# Designing a minibinder for a DUF3012 protein

A methionine projects from a helix of the target, a DUF3012 domain-containing protein from Rhodobacterales, offering a flexible, nonpolar side chain for a binder to enclose. All structures and binding outcomes here are computational estimates, and none has been measured.

Target sequence: MIELLFTACLASTPGICEEKSLTFVDVTPMACMMGAQPELAKWQTEHPKFTVQGWKCRAVNLNAQNA

Starting binder, 81 residues: SREDRILRGLDAEERRLARELKRNFGGMSLTMAKNTVEWARANPDKFEQLVANLAPMMSPGELAVALEVRRVAKRKAAEAQ

Predicted complex (target, then binder):
């Protein structure tokens, strides 16, 4: 699995930020890198109170998600 | 169809590009591909920079379709002026 990690900050108060992610099943790293900005542009239109400040694509190991 | 709903707003050329993106970028959903075509059309210079940055790491198939999307996006932006 590939995770698109990004930082979303409030447009009204840019110092207030959250780390968020989108998870993609069976997506290659290159597909994530190519599609990241288009996907986050769509995410931002759906969440107009936030702006996206940065992002990265990261491989996710399901065993690493166990608590 | 669900594909028709996903691809609404794209003309026939853009729909072909979205399908080629899905075929050549492993695991890319049709929705991700559609969003990429739309973003490239709206941001042709940024998309060109993205392709240039990633090109050294792309397979030949990935590069070929990325360059085709770039070409169409720039042409459509020029036609809109």
């Amino acid at each position: 699995m590939i995770e698109l990690l990004f930082t979303a900050c409030l447009a009204s108060t840019p110092g207030i930020c959250e780390e968020k992610s989108l998870t993609f099943v069976d997506v290659t790293p290159m597909a994530c890198m190519m599609g990241a900005q288009p996907e986050l542009a769509k995410w931002q239109t759906e969440h107009p109170k936030f702006t996206v400040q940065g992002w990265k694509c990261r491989a996710v190991n399901l065993n690493a998600q166990n608590a | 169809s669900r594909e028709d709903r996903i691809l609404r707003g794209l003309d026939a050329e853009e729909r072909r590009l979205a399908r080629e993106l899905k075929r050549n970028f492993g695991g890319m959903s049709l929705t991700m591909a559609k969003n990429t075509v739309e973003w490239a059309r709206a941001n042709p210079d940024k998309f060109e920079q993205l392709v240039a940055n990633l090109a050294p790491m792309m397979s030949p198939g990935e590069l070929a379709v990325a360059l085709e999307v770039r070409r169409v996006a720039k042409r459509k932006a020029a036609e809109a002026q």

That methionine is target M34, surrounded by binder F25, F47, L50 and L54. Binder helix 3 lies against target P38 and E39, while a binder loop hydrogen-bonds to target T28. Each mutant carries changes to the template, the best binder so far.

## 1. T36I

T36I, in helix 3, is predicted to strengthen binding. Threonine rests only on target P38, whereas isoleucine also reaches M34 and G35. Trading a hydroxyl for more hydrocarbon while keeping the branched shape probably suits this nonpolar patch. The mutant becomes the template.

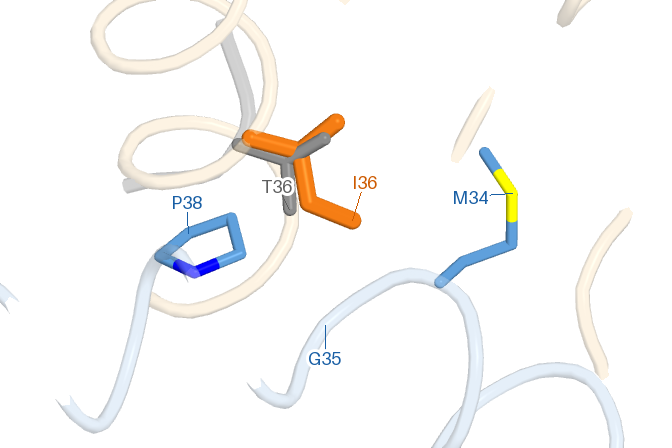
T36I beside target M34, G35 and P38, with the old side chain gray, the new one orange and target residues blue. These views use one predicted model apiece and draw its polar contacts as dashes; the text goes by what most predictions agree on, which may be fewer bonds.

## 2. M57Q

M57Q leaves predicted binding essentially unchanged. Either side chain at this helix 4 position only grazes target M30, so its polarity seems to matter little. The template keeps methionine.

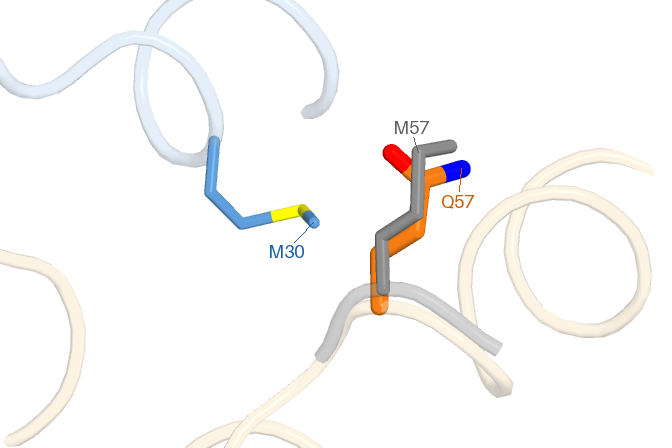
M57Q beside target M30.

## 3. T31D, I36W, W39N

With T31D, I36W and W39N, all in helix 3, the modelled interface deteriorates sharply. The binder cannot be placed reliably, so its new contacts are unknown. Tryptophan may crowd the site I36 fills, and asparagine may poorly replace W39 against target Q37 and P38.

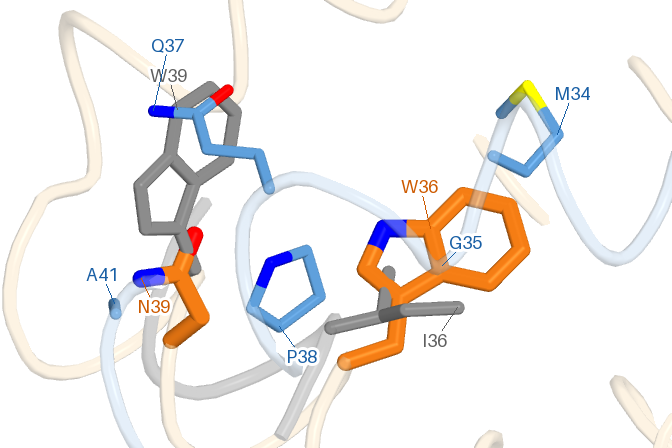
I36W and W39N with target M34, G35, Q37 and P38.

## 4. R2E, M57Q, R70I

R2E, M57Q and R70I bring a predicted loss. Positions 2 and 70, in helices 1 and 5, have no lasting target contact, and 57 stays marginal. Binder M32 leaves target E39 and binder E62 leaves target M30, but the changed residues' own contacts do not explain why.

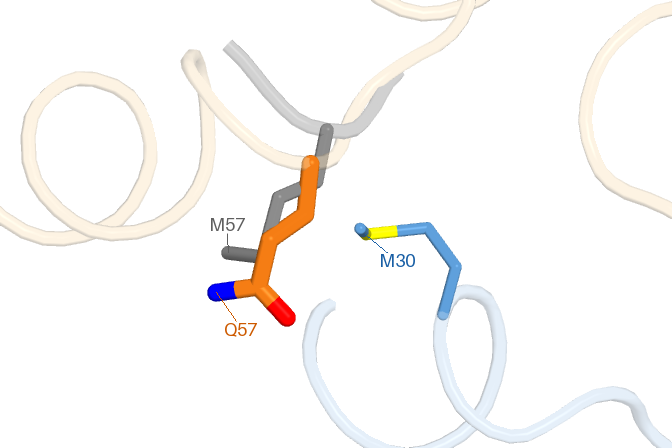
M57Q near target M30.

## 5. N35D, I36L, L50Y

N35D, I36L and L50Y are predicted to weaken binding greatly. In helix 3, D35 forms a salt bridge with target K42 but replaces a hydrogen bond to target E39 with a nearby like charge. L36 loses target G35. In helix 4, Y50 abandons target M34 for M33, Q37 and W55. The new contacts apparently cannot offset the disturbed packing.

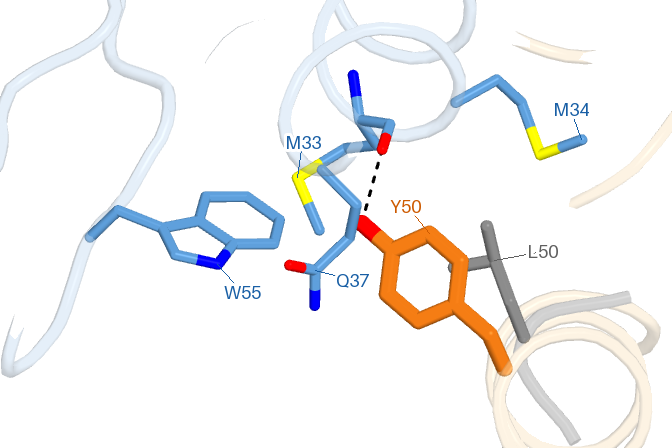
L50Y with target M33, M34, Q37 and W55.

## 6. I36E, W39N, E62K

For I36E, W39N and E62K, the predicted effect is strongly negative. The binder docks differently: E36 and N39 leave target P38 for T28, and position 62 in helix 5 moves from target M30 to M34. The cost of burying a charge at 36 may disfavor the original arrangement.

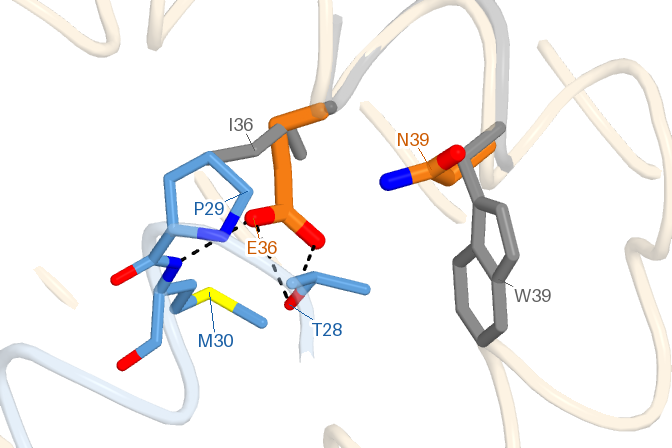
I36E and W39N near target T28, P29 and M30, with the old binder superimposed on the new pose.

## 7. M32I

The M32I mutant is predicted to bind worse. Methionine extends from helix 3 onto target F24, G35 and E39, while isoleucine misses F24 and only skims the surface. Both are hydrophobic, so reach and shape probably make the difference.

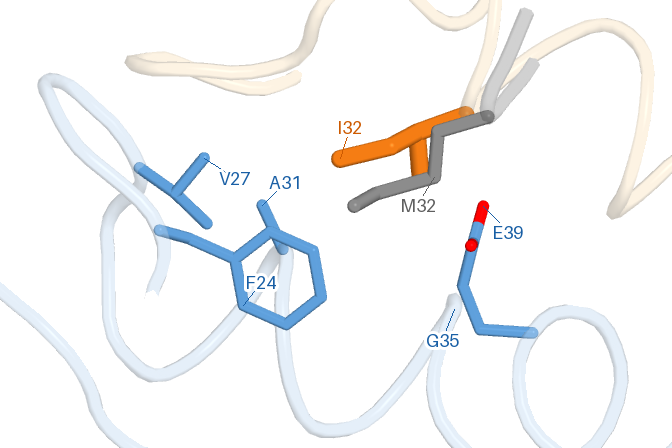
M32I with target F24, V27, A31, G35 and E39.

## 8. M32L, I36M, M58Q

M32L, I36M and M58Q give a large predicted loss. L32 gains target V27 and A31 but loses F24, M36 loses target G35, and loop residue Q58 loses target M34. Even conservative replacements can undo a close fit, although no single change can be blamed here.

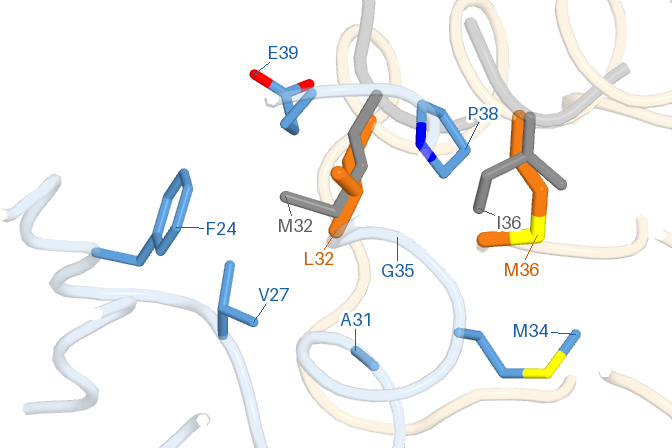
M32L and I36M with target F24, M34, G35 and P38.

## 9. S29P, M57Q, A66S

With S29P, M57Q and A66S, the modelled interface improves. In the loop before helix 3, proline rests on target V27, where serine had no stable contact. The backbone-to-backbone hydrogen bond with target T28 passes from binder G26 to G27, and binder M32 adds target V27 and A31. Q57 and S66 (helix 5) remain peripheral, making proline the likeliest contributor, though it is not tested alone. All three changes enter the template.

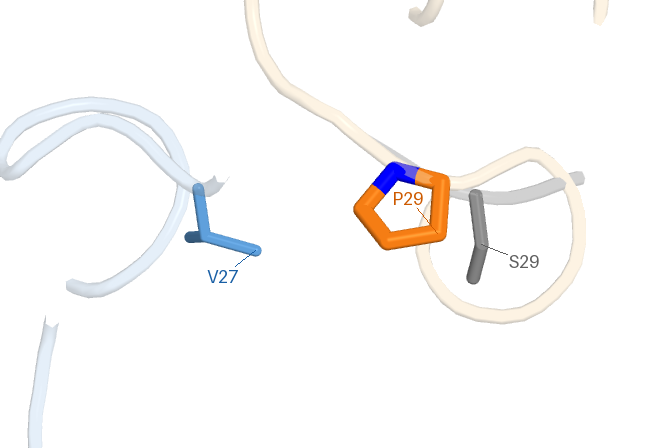
S29P beside target V27.

## 10. F25I, M32F, L50E

F25I, M32F and L50E have a roughly neutral predicted effect. I25, in helix 2, keeps target M34 and exchanges M30 for A31. F32 still reaches target F24, and E50 trades packing on target M34 for a hydrogen bond to Q37. Each change may be tolerated, or their effects may cancel. None is kept.

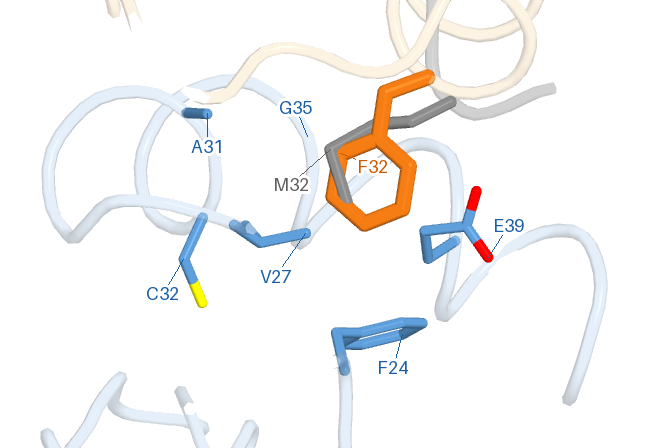
M32F with target F24, V27, A31, G35 and E39.

## 11. M32R, I36M, Q57E

The mutant carrying M32R, I36M and Q57E is predicted to bind much worse. R32 retains only target F24, M36 exchanges target G35 for P38, and E57 stays marginal. The binder loop also loses its hydrogen bonds to target T28. Charged arginine probably suits the nonpolar surface of target V27 and A31 poorly.

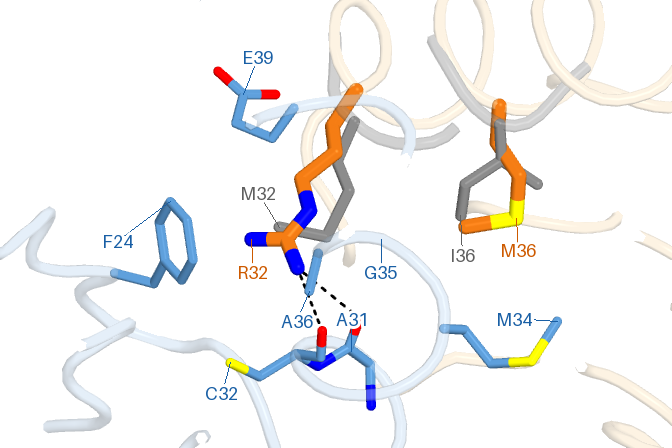
M32R and I36M with target F24, A31, M34 and G35.

## 12. L50N, A64R, R70K

L50N, A64R and R70K yield a predicted gain. N50 gives up leucine's packing on target M34 and hydrogen-bonds to Q37, while binder F25 regains target A31. Positions 64 and 70, in helix 5, have no persistent target contact. The new polar pairing is a plausible cause, though not an isolated one. This mutant becomes the template.

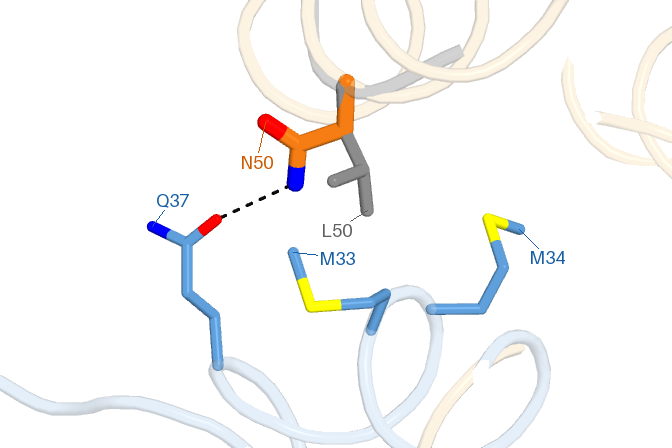
L50N with target M33, M34 and Q37.

## 13. F25K, P29N, Q57M

F25K, P29N and Q57M are predicted to weaken binding severely. Lysine loses all of phenylalanine's packing on target M30, A31 and M34, and N29 only brushes target D26 and V27. M57 now lies against target M30, which seems too little to compensate.

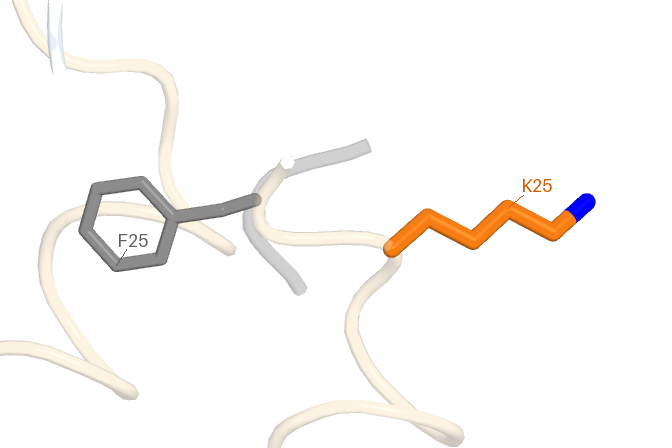
F25K, with the old binder superimposed on the new pose and no target residue near enough to draw.

## 14. R8A, N35D, E62Q

R8A, N35D and E62Q make little predicted difference. Loop position 8 does not engage the target, and Q62 loosens from target M30. D35 again loses the hydrogen bond to target E39 and pairs with K42, so repulsion and attraction may roughly balance. The template stands.

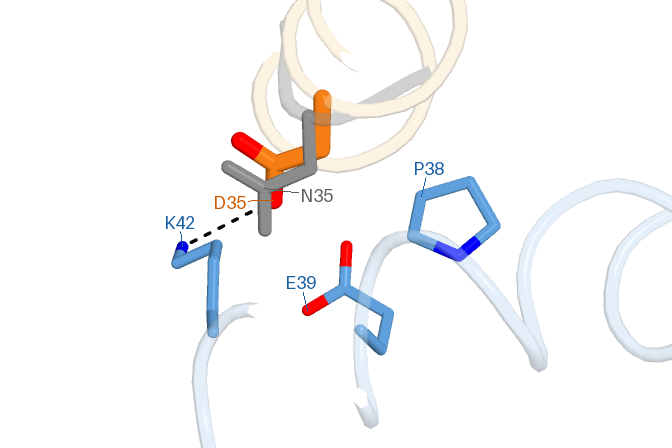
N35D with target P38, E39 and K42.

## 15. P29K

The predicted effect of P29K is negative. The contact with target V27 disappears, and binder M32 loses target A31. This single change shows that proline contributes in the model, perhaps because its ring both packs and restrains the loop.

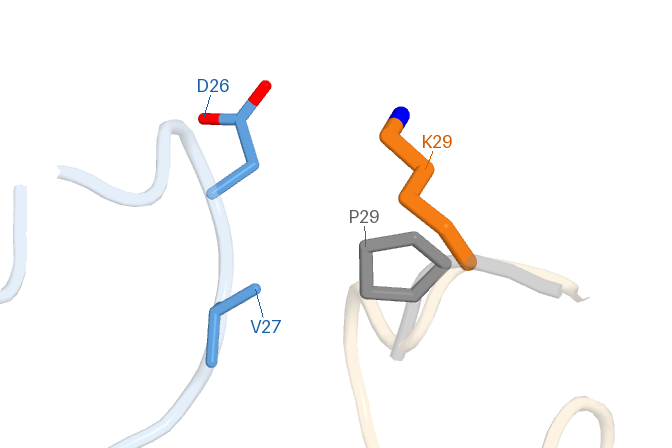
P29K near target D26 and V27.

## 16. R8A, S66A, K70I

With R8A, S66A and K70I, predicted binding holds about level. Positions 8 and 70 stay off the interface, and either residue at 66 only grazes target M34. Some packing lapses elsewhere without evident cost. The template is retained.

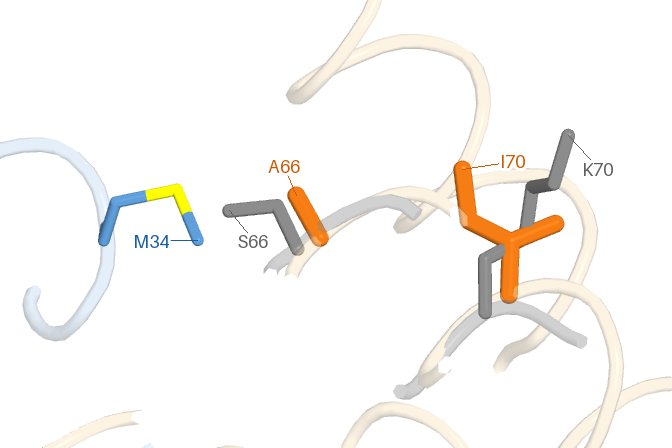
S66A and K70I with target M34.

## 17. P29S, I36T, N50L

P29S, I36T and N50L, all returns to starting residues, produce a large predicted loss. S29 releases target V27, T36 scarcely meets target M34, G35 and P38, and L50 exchanges target Q37 for M34. Binder M32 also loses much of its packing, suggesting that these neighboring contacts support one another.

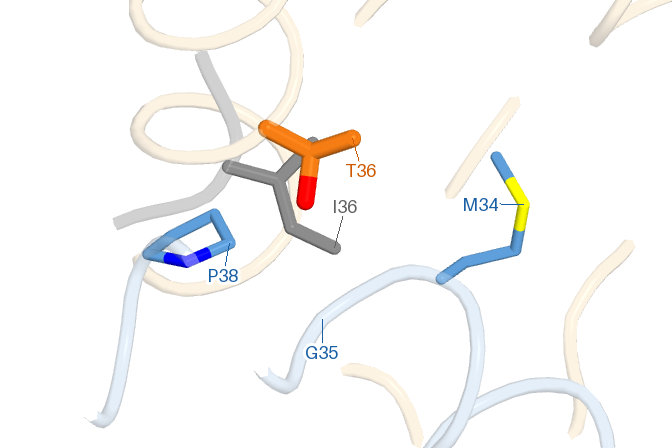
I36T with target M34, G35 and P38.

## 18. F25M, G27Y, P29Y

With F25M, G27Y and P29Y, the modelled interface deteriorates greatly. M25 keeps target M30 and M34 but loses T28 and A31. Y27 hydrogen-bonds to the backbone of target A31 instead of T28, and Y29 leaves target V27. Bulky rings may be incompatible with this loop's close approach.

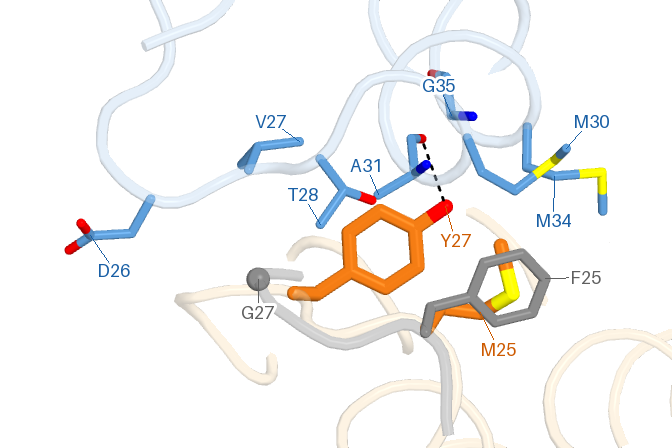
F25M and G27Y with target T28, M30, A31 and M34.

## What the target wants from a binder

The best design is mutant 12, which is predicted to bind far better than the start and has a confidently modelled interface. It carries S29P, T36I, L50N, M57Q, A64R, A66S and R70K.

Final sequence: SREDRILRGLDAEERRLARELKRNFGGMPLTMAKNIVEWARANPDKFEQNVANLAPQMSPGELRVSLEVKRVAKRKAAEAQ

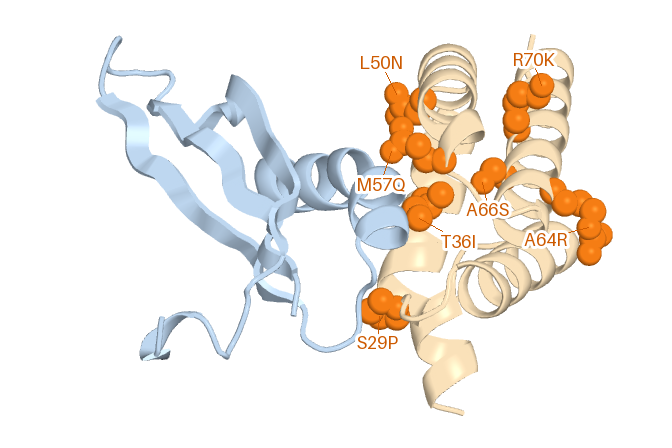
The final complex, with the target pale blue, the binder pale orange and side chains that differ from the start as orange spheres.

The predictions favor a hydrophobic cover over target M30 and M34, supplied by binder F25, F47, L54 and M58, with W39 against target Q37 and P38. F47 and L54 are never varied, so their roles rest on contacts alone.

Single changes give the firmest guidance. They favor isoleucine at binder position 36 against target M34, G35 and P38, proline at 29 against target V27, and a nonpolar side chain at 32 long enough to reach target F24, meaning methionine or possibly phenylalanine. Around this core, the favored design hydrogen-bonds to target T28 through its glycine-rich loop, to target E39 through N35, and to target Q37 through N50.

The predictions argue against charge at binder positions 25, 29, 32 and 36, bulky rings in the loop, and treating hydrophobic residues as interchangeable, although much of this evidence comes from combined changes. Peripheral binder positions such as 8, 57 and 66 appear more permissive.